Mutating a minibinder against a sigma-70 region 2 protein

The target is an RNA polymerase sigma-70 region 2 domain-containing protein from Bacillota, possibly just one domain of it. Its binding site is an arginine-rich helical surface flanked by loops.

Target sequence: MDDIRLLEILDSSPSDGMELLKSLYDEPVRLAAAQRLNSAKDVQACVQETFADFYIQRKQFDPSKGSLRGYLITISTRKAIRRWRIFRRKLPDTQDSFR

Starting minibinder, 83 residues: PNKYFSPLEEIVLKMSDKEVYRQSKALYRYIRKKGPYDSPEVRRKVRVFRRLIRKLERGEKLSDDEWDALYDLYVDLHDVYVG

A model of the two together, with the target as the first chain:
């Protein structure tokens, strides 16, 4: 699927565009989140937030700078790391949970 | 490969809170030696960066949002001052 065509669908038919976006990119976004999050609940939340954030700020994505796949993976990775840091801060000091 | 992460950002994403704090102190000392930057946005970032570092030096806890800001400011200010 052409990234520019998908962006055009998102503008003209947001619900159809988002359905297509999620069908194409759920797995790579989910895999990126799962590299750092151990809970299926946290992974799912990260995935949902990734697509929501992308839609709200989609005009910031520049297809000439890189792929939509890579951009979405980047959003997911940043969100997952932030969630992991929050989780780590809640753990007792005597527990090595980073791994 | 992920073109949306700079090489610096990839390194910083893996840092612990203690490591980003240690690196931020070192970067702030460097910023002070270089003197003020001519951008209001950079000066604002330096003020926030300093404030967060001072809170940690006093033994205060940062909120999750403040930690996220420290990681982001380290990357941004390193890019501006060190390149």
């Amino acid at each position: 699927m052409d990234d520019i065509r998908l962006l055009e669908i998102l503008d003209s038919s947001p619900s159809d565009g988002m359905e297509l976006l999620k069908s194409l990119y759920d797995e790579p976004v989910r895999l990126a989140a799962a590299q750092r999050l151990n809970s299926a609940k946290d992974v799912q939340a990260c995935v949902q937030e990734t697509f929501a954030d992308f839609y709200i700020q989609r005009k910031q994505f520049d297809p000439s700078k890189g792929s939509l796949r890579g951009y979405l993976i980047t959003i997911s990775t940043r969100k997952a790391i932030r969630r992991w840091r929050i989780f780590r801060r809640k753990l007792p000091d005597t527990q090595d949970s980073f791994r | 490969p992920n073109k949306y992460f700079s090489p610096l950002e990839e390194i910083v994403l893996k840092m612990s809170d203690k490591e980003v704090y240690r690196q931020s102190k070192a970067l702030y000392r460097y910023i002070r030696k270089k003197g003020p930057y001519d951008s209001p946005e950079v000066r604002r970032k330096v003020r926030v960066f300093r404030r967060l570092i001072r809170k940690l030096e006093r033994g205060e806890k940062l909120s999750d949002d403040e930690w996220d800001a420290l990681y982001d400011l380290y990357v941004d200010l390193h890019d501006v001052y060190v390149g």

All structures and effects on binding described here are computed rather than measured.

At the start, the binder's N-terminal loop lays Asn2, Tyr4 and Phe5 around target Thr74. From helix 1, Glu9 pairs with target Arg78 and Leu13 rests on target Ile81. Asp17 in helix 2 reaches target Arg89, while helix 4 faces target Arg82, Arg85, Ile86 and Arg89. This design is the first lead, and each candidate is made from, and compared with, the current lead.

The first candidate, p.Phe5Met/p.Asp79Asn, is predicted to be advantageous. In the binder's N-terminal loop, Phe5 lies against target Thr74, Thr77 and Arg78, and the slimmer, more flexible methionine keeps Thr74 and Arg78. Binder position 79, in helix 4, loses its charge but has no lasting target contact either way. The backbone of binder Leu13 also gains a hydrogen bond to target Arg85. Neither mutation can be credited alone, and both carry forward.

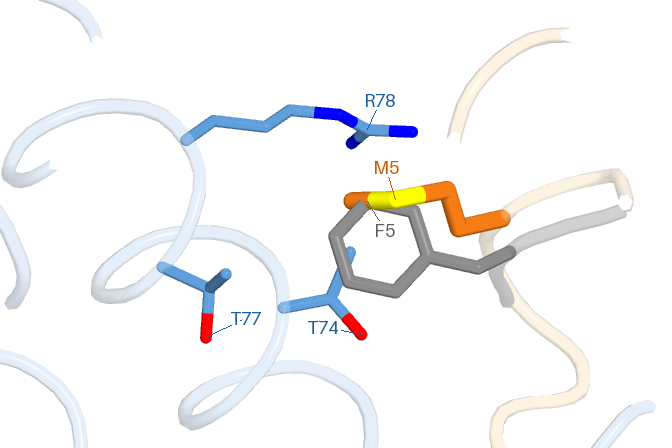
The binder mutation p.Phe5Met, with the old side chain in gray, the new one in orange, and target Thr74, Thr77 and Arg78 in blue. The close-ups each come from a single predicted structure, whose polar contacts are dashed; the description keeps to bonds found in a majority of the models.

In helix 1, p.Glu9Asn is predicted to be damaging. The salt bridge to target Arg78 becomes a hydrogen bond from a shorter, neutral amide, and binder Tyr4 loses contact with target Gly70. A new salt bridge between binder Asp68 and target Arg82 does not make up the difference, suggesting that glutamate's charge or reach matters here. The lead keeps Glu9.

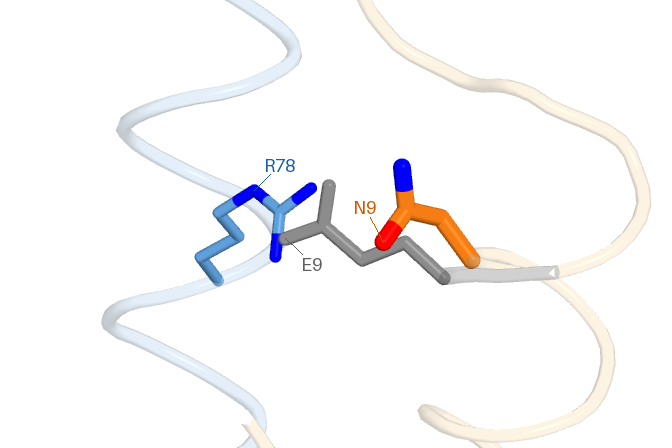
Binder p.Glu9Asn beside target Arg78.

The candidate p.Arg58Lys is predicted to be tolerated, with no real change. Neither basic side chain at this helix 3 position holds a contact with the target. Tolerated mutations like this one are not carried forward.

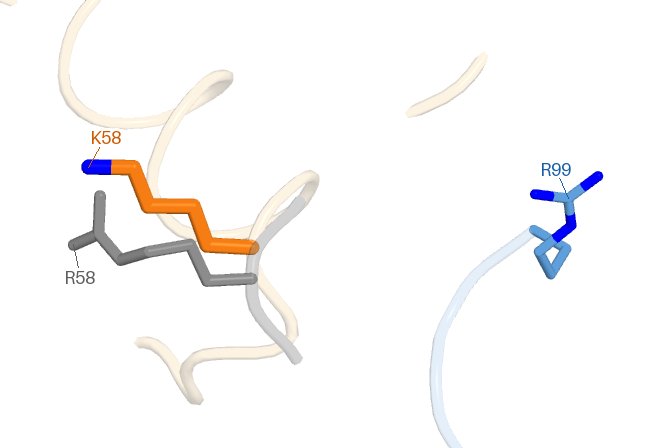
Binder p.Arg58Lys, shown with target Arg99.

Together, p.Glu9Asp/p.Asp17Trp are predicted to be severely damaging. In the current lead, binder Glu9 forms a salt bridge with target Arg78, and binder Asp17 with target Arg88 and Arg89. The candidate cannot be placed reliably on the target, so its contacts are unknown. Shortening one acid and replacing the other with a bulky neutral ring could disrupt both pairings, but the effects cannot be separated. Both mutations are dropped.

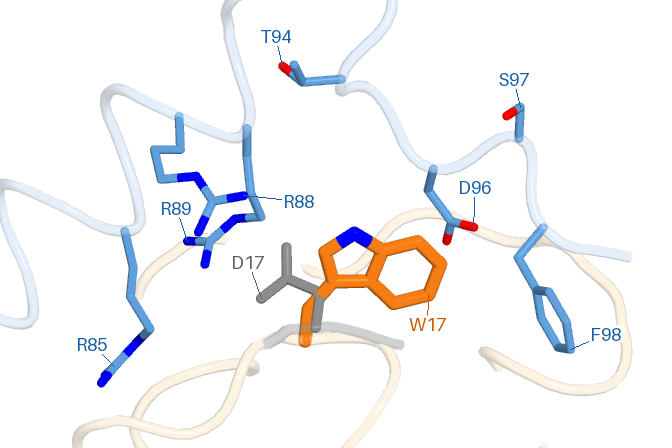
Binder p.Asp17Trp among target residues including Arg85, Arg88, Arg89 and Phe98.

For p.Lys14Arg, in helix 1, the prediction is neutral. Lysine sits near the like charge of target Arg36, and so does arginine. Any repulsion presumably persists, and the lead is unchanged.

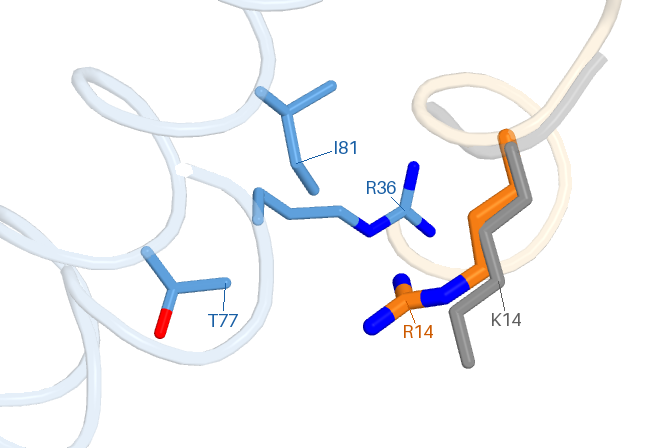
Binder p.Lys14Arg with target Arg36, Thr77 and Ile81.

The same exchange in helix 2, p.Lys25Arg, is predicted to be tolerated. It preserves the charge at a position with no steady hold on the target before or after. The binder keeps Lys25.

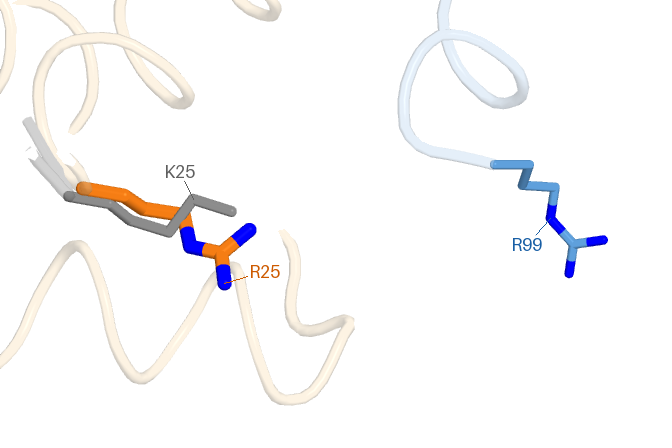
Binder p.Lys25Arg, shown with target Arg99.

The pair p.Lys18Arg/p.Arg58Glu is predicted to make little difference. Binder Lys18, in helix 2, lies against target Asp96 and Phe98, whereas arginine only grazes Asp96. Binder position 58 stays out of contact even with its charge reversed. The lysine's packing therefore seems dispensable, at least in this combination, and neither mutation is kept.

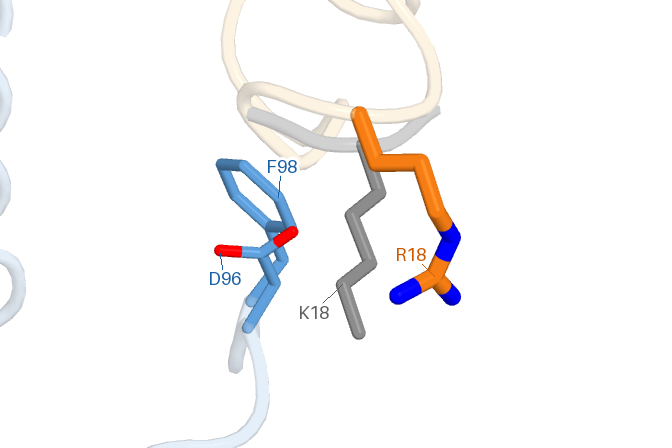
Binder p.Lys18Arg near target Asp96 and Phe98.

Next, p.Arg58Asn is predicted to be tolerated. Asparagine engages the target no more than arginine does, and the lead stands. Basic, acidic and neutral replacements have now fared alike, as expected of a position outside the interface.

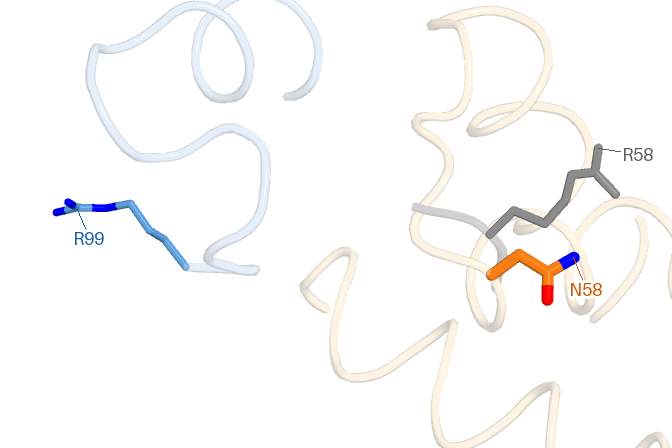
Binder p.Arg58Asn, shown with target Arg99.

Nearby in helix 3, p.Leu56Met comes out as neutral for predicted binding. Leucine touches target Phe98 and methionine does not, but binder Asp17 now meets that ring. Either the new contact compensates or the old one contributes little. The lead retains Leu56.

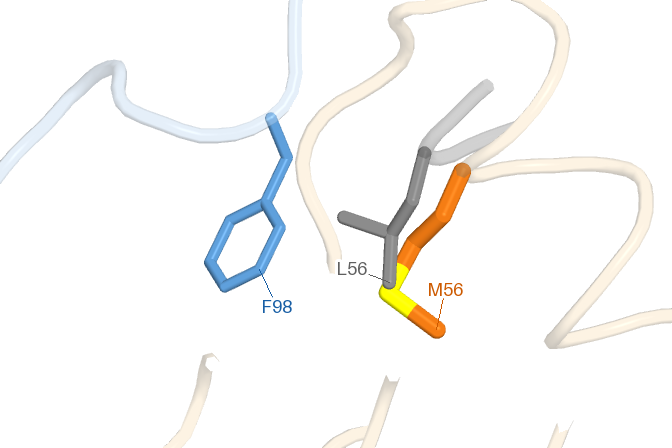
Binder p.Leu56Met with target Phe98.

In the N-terminal loop, p.Asn2Leu is predicted to be damaging. Asparagine hydrogen-bonds to target Thr74, which a leucine side chain cannot do. Leucine instead leans on target Ile75 and makes a backbone hydrogen bond to target Tyr71. Meanwhile, binder Tyr4 comes away from target Thr74, and the backbone of binder Leu13 loses its bond to target Arg85. The small polar residue probably helps position the loop, and it stays.

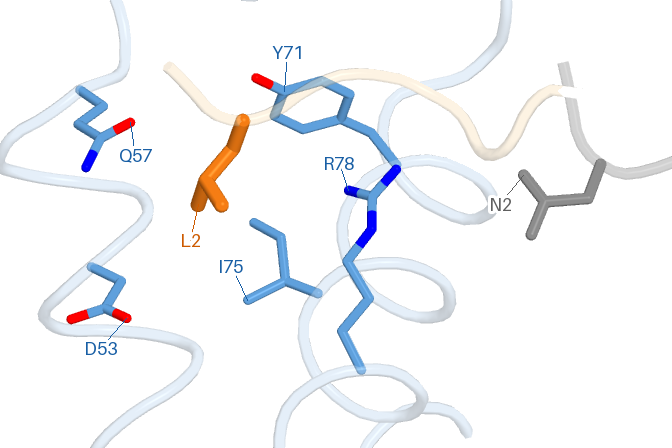
Binder p.Asn2Leu, with the old binder laid onto the new pose, near target residues including Tyr71, Ile75 and Arg78.

The helix 2 mutation p.Tyr21Phe is predicted to be tolerated. Both rings sit against target Phe98, so the hydroxyl appears to add little to this aromatic contact. The current lead stays as it is.

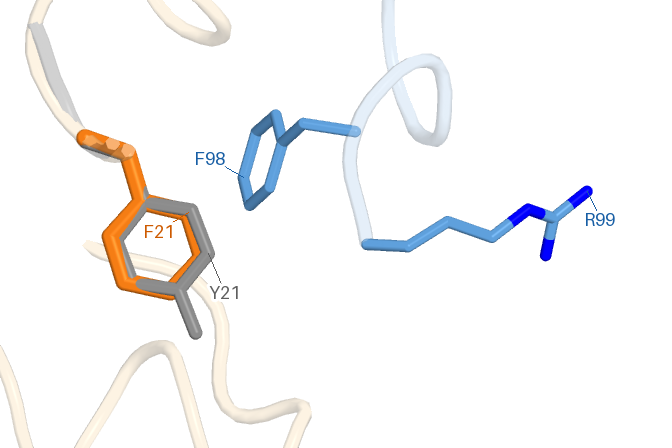
Binder p.Tyr21Phe beside target Phe98 and Arg99.

With p.Lys3Pro, the predicted effect is advantageous. The binder's loop lysine only brushes target Lys65, while proline settles against it. Proline restricts the backbone and may hold the loop in a shape that suits the site. Removing a positive charge near a target lysine may also help. This candidate becomes the current lead.

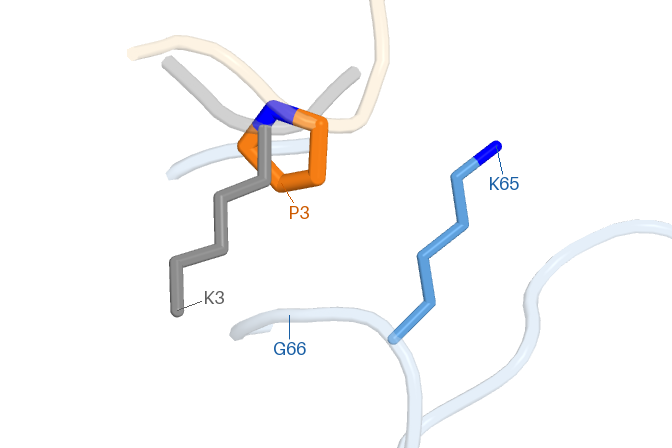
Binder p.Lys3Pro beside target Lys65 and Gly66.

At the same position, p.Pro3Trp is predicted to be damaging. Proline's close contact with target Lys65 gives way to glancing contacts with target Lys65 and Thr74. The neighbors suffer too: binder Asn2 loses its hydrogen bond to target Thr74, and binder Tyr4 loses both its packing against target Phe61 and its bond to the target Gly66 backbone. A large ring without proline's constraint seems to unsettle the loop, so proline remains.

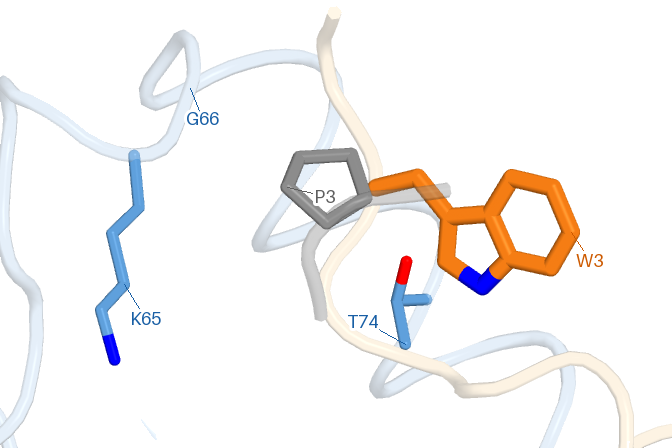
Binder p.Pro3Trp with target Lys65, Gly66 and Thr74.

The candidate p.Ser16Met/p.Asp64Glu is predicted to be strongly damaging. Binder Ser16, in the loop after helix 1, has no stable target contact, while binder Asp64 in helix 4 touches target Ile86 and pairs with target Arg89. No trustworthy arrangement of the mutated complex emerges. The longer acid may fit poorly, or methionine may disturb the turn into helix 2, but the cause is unresolved. The pair is discarded.

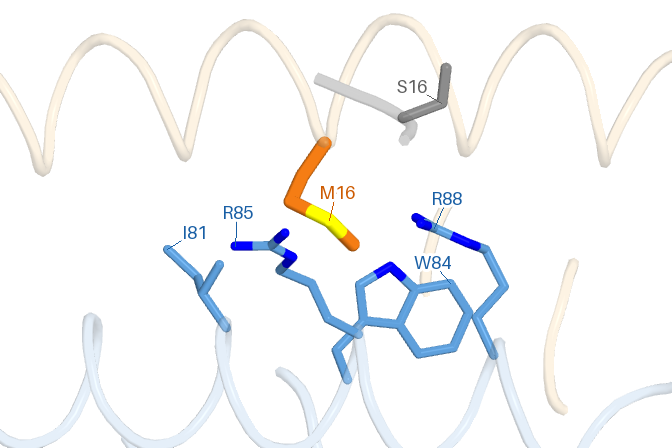
Binder p.Ser16Met with target Ile81, Trp84, Arg85 and Arg88.

For p.Pro3Asp/p.Tyr71Gln, the predicted damage is large. Aspartate hardly reaches target Lys65, and glutamine only skims target Arg85, where the ring of binder Tyr71 in helix 4 had rested. Binder Tyr4 loses hydrogen bonds to target Ser67 and Arg78, and binder Asp68 loses a salt bridge to target Arg85. New contacts from binder Leu13 to target Arg78, and from binder Met15 and Asp17 to target Arg85, do not compensate. Either mutation could be responsible, and neither is kept.

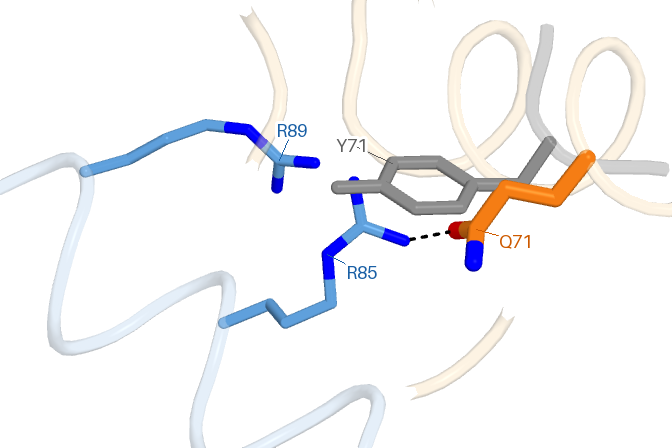
Binder p.Tyr71Gln beside target Arg85 and Arg89.

The combination p.Leu13Phe/p.Asp68Leu is predicted to be highly damaging. In the current lead, binder Leu13 sits on target Ile81 and bonds through its backbone to target Arg85, while binder Asp68 lies against target Arg82 and pairs with that same Arg85. The candidate's placement is too uncertain to read. Phenylalanine might crowd the hydrophobic contact, and leucine removes an acid from among arginines, but neither effect is isolated. The lead is unchanged.

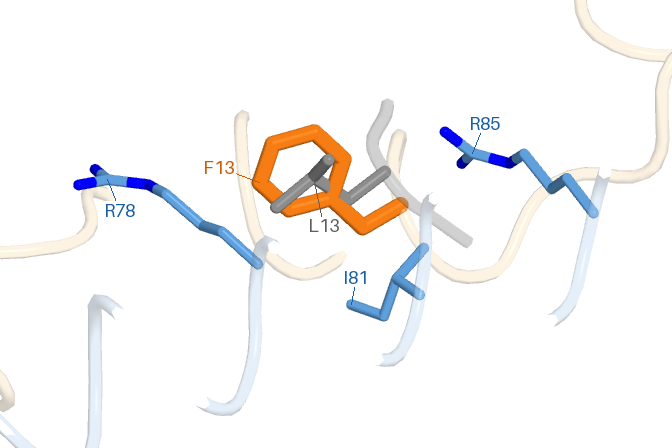
Binder p.Leu13Phe with target Arg78, Ile81 and Arg85.

Back in the N-terminal loop, p.Tyr4Glu is predicted to be damaging. Tyrosine nestles among target Phe61, Gly66, Gly70, Tyr71 and Thr74, hydrogen-bonds to the backbone of target Gly66 and Ser67, and uses its own backbone to bond to target Arg78. Glutamate holds none of these contacts, and the binder shifts. Its Asn2 and Pro3 let go of target Thr74 and Lys65, although its Asn2 and Met5 pick up target Tyr71 and Thr77. Despite the site's many positive charges, this patch appears to prefer a ring to an acid. Tyrosine stays.

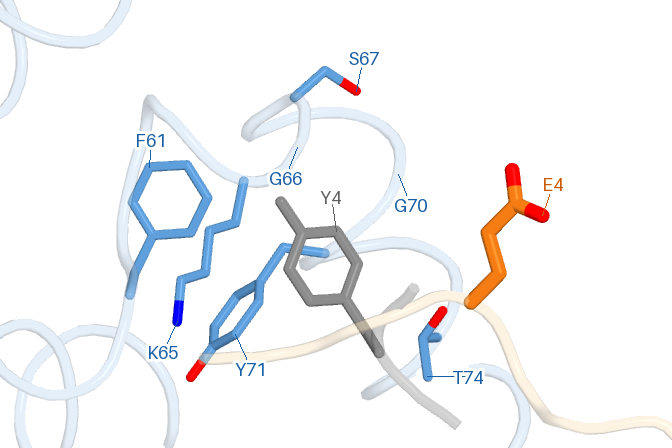
Binder p.Tyr4Glu among target Phe61, Lys65, Gly66, Ser67, Gly70, Tyr71 and Thr74.

In the binder's helix 4, p.Tyr71Phe is predicted to be tolerated. Phenylalanine lies against target Arg85 as tyrosine does, suggesting that the contact depends on the ring and can spare the hydroxyl. With no gain, the mutation is set aside.

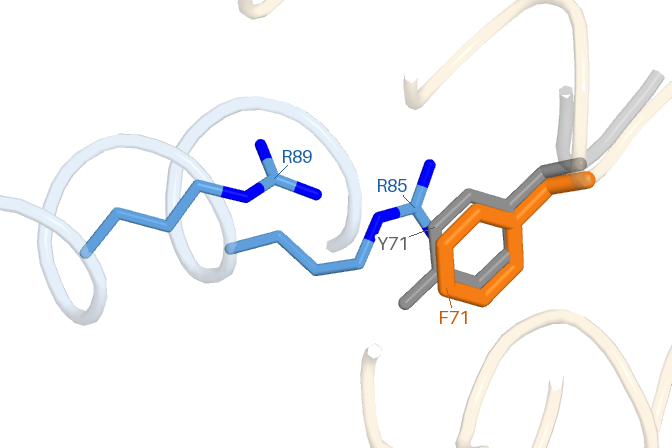
Binder p.Tyr71Phe beside target Arg85 and Arg89.

The helix 1 mutation p.Leu8Ile is predicted to be advantageous. Neither side chain makes a lasting target contact, so direct contacts do not explain the gain. Elsewhere, the backbone hydrogen bond to target Arg85 passes from binder Leu13 to Val12, binder Met5 leaves target Thr74, and binder Lys14 is no longer close to the like charge of target Arg36. Isoleucine branches nearer the backbone and may subtly alter how the helix sits. The mutation carries forward.

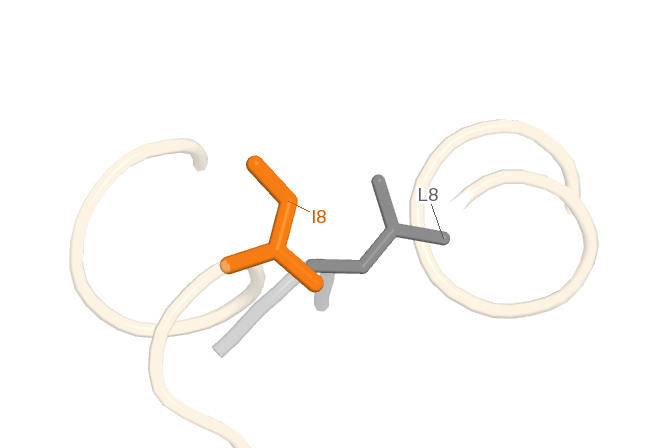
Binder p.Leu8Ile, with no target residue close enough to be drawn.

The best design overall is p.Lys3Pro/p.Phe5Met/p.Leu8Ile/p.Asp79Asn. Together these mutations are predicted to be strongly advantageous over the start, and the interface is modelled with confidence.

Final sequence: PNPYMSPIEEIVLKMSDKEVYRQSKALYRYIRKKGPYDSPEVRRKVRVFRRLIRKLERGEKLSDDEWDALYDLYVDLHNVYVG

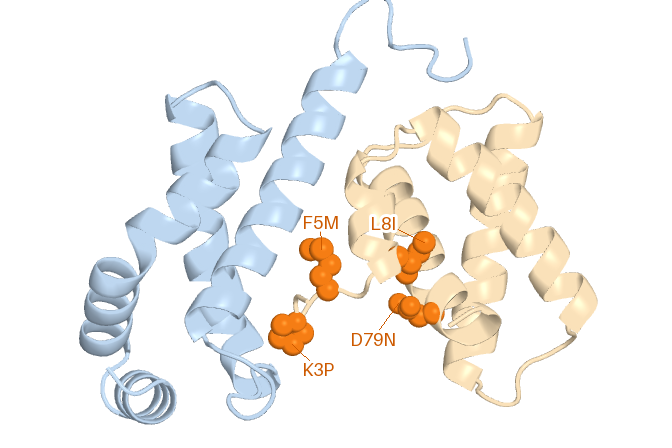
The final complex, with the target in pale blue, the binder in pale orange, and side chains that differ from the start as orange spheres.

Against this target, the predictions favor a closely fitted N-terminal loop on the binder: a small polar Asn2 for target Thr74, a compact Pro3 against target Lys65, and an aromatic Tyr4 that fits between target Phe61 and Thr74 while hydrogen-bonding to the target backbone. Binder Ile8 seems to help indirectly, and Met5 is supported only together with Asn79.

Along the target's helical surface, they favor acids facing arginines: binder Glu9 for target Arg78, binder Asp17 and Asp64 for target Arg89, and binder Asp68 and Asp72 around target Arg82. Of these acids, only Glu9 is tested alone. Nonpolar packing completes the face, with binder Leu13 on target Ile81, binder Trp67 on target Arg89 and Phe98, and tyrosine or phenylalanine at binder position 71 on target Arg85. Binder positions 18, 21 and 56 around target Phe98 accept conservative changes, as do 14 and 25, and position 58 accepts varied charges.

The predictions disfavor leucine at binder position 2, tryptophan at 3, glutamate at 4 and asparagine at 9. The largest predicted losses come from paired mutations that alter an arginine-facing acid or remove the ring at binder position 71, so those features are best preserved.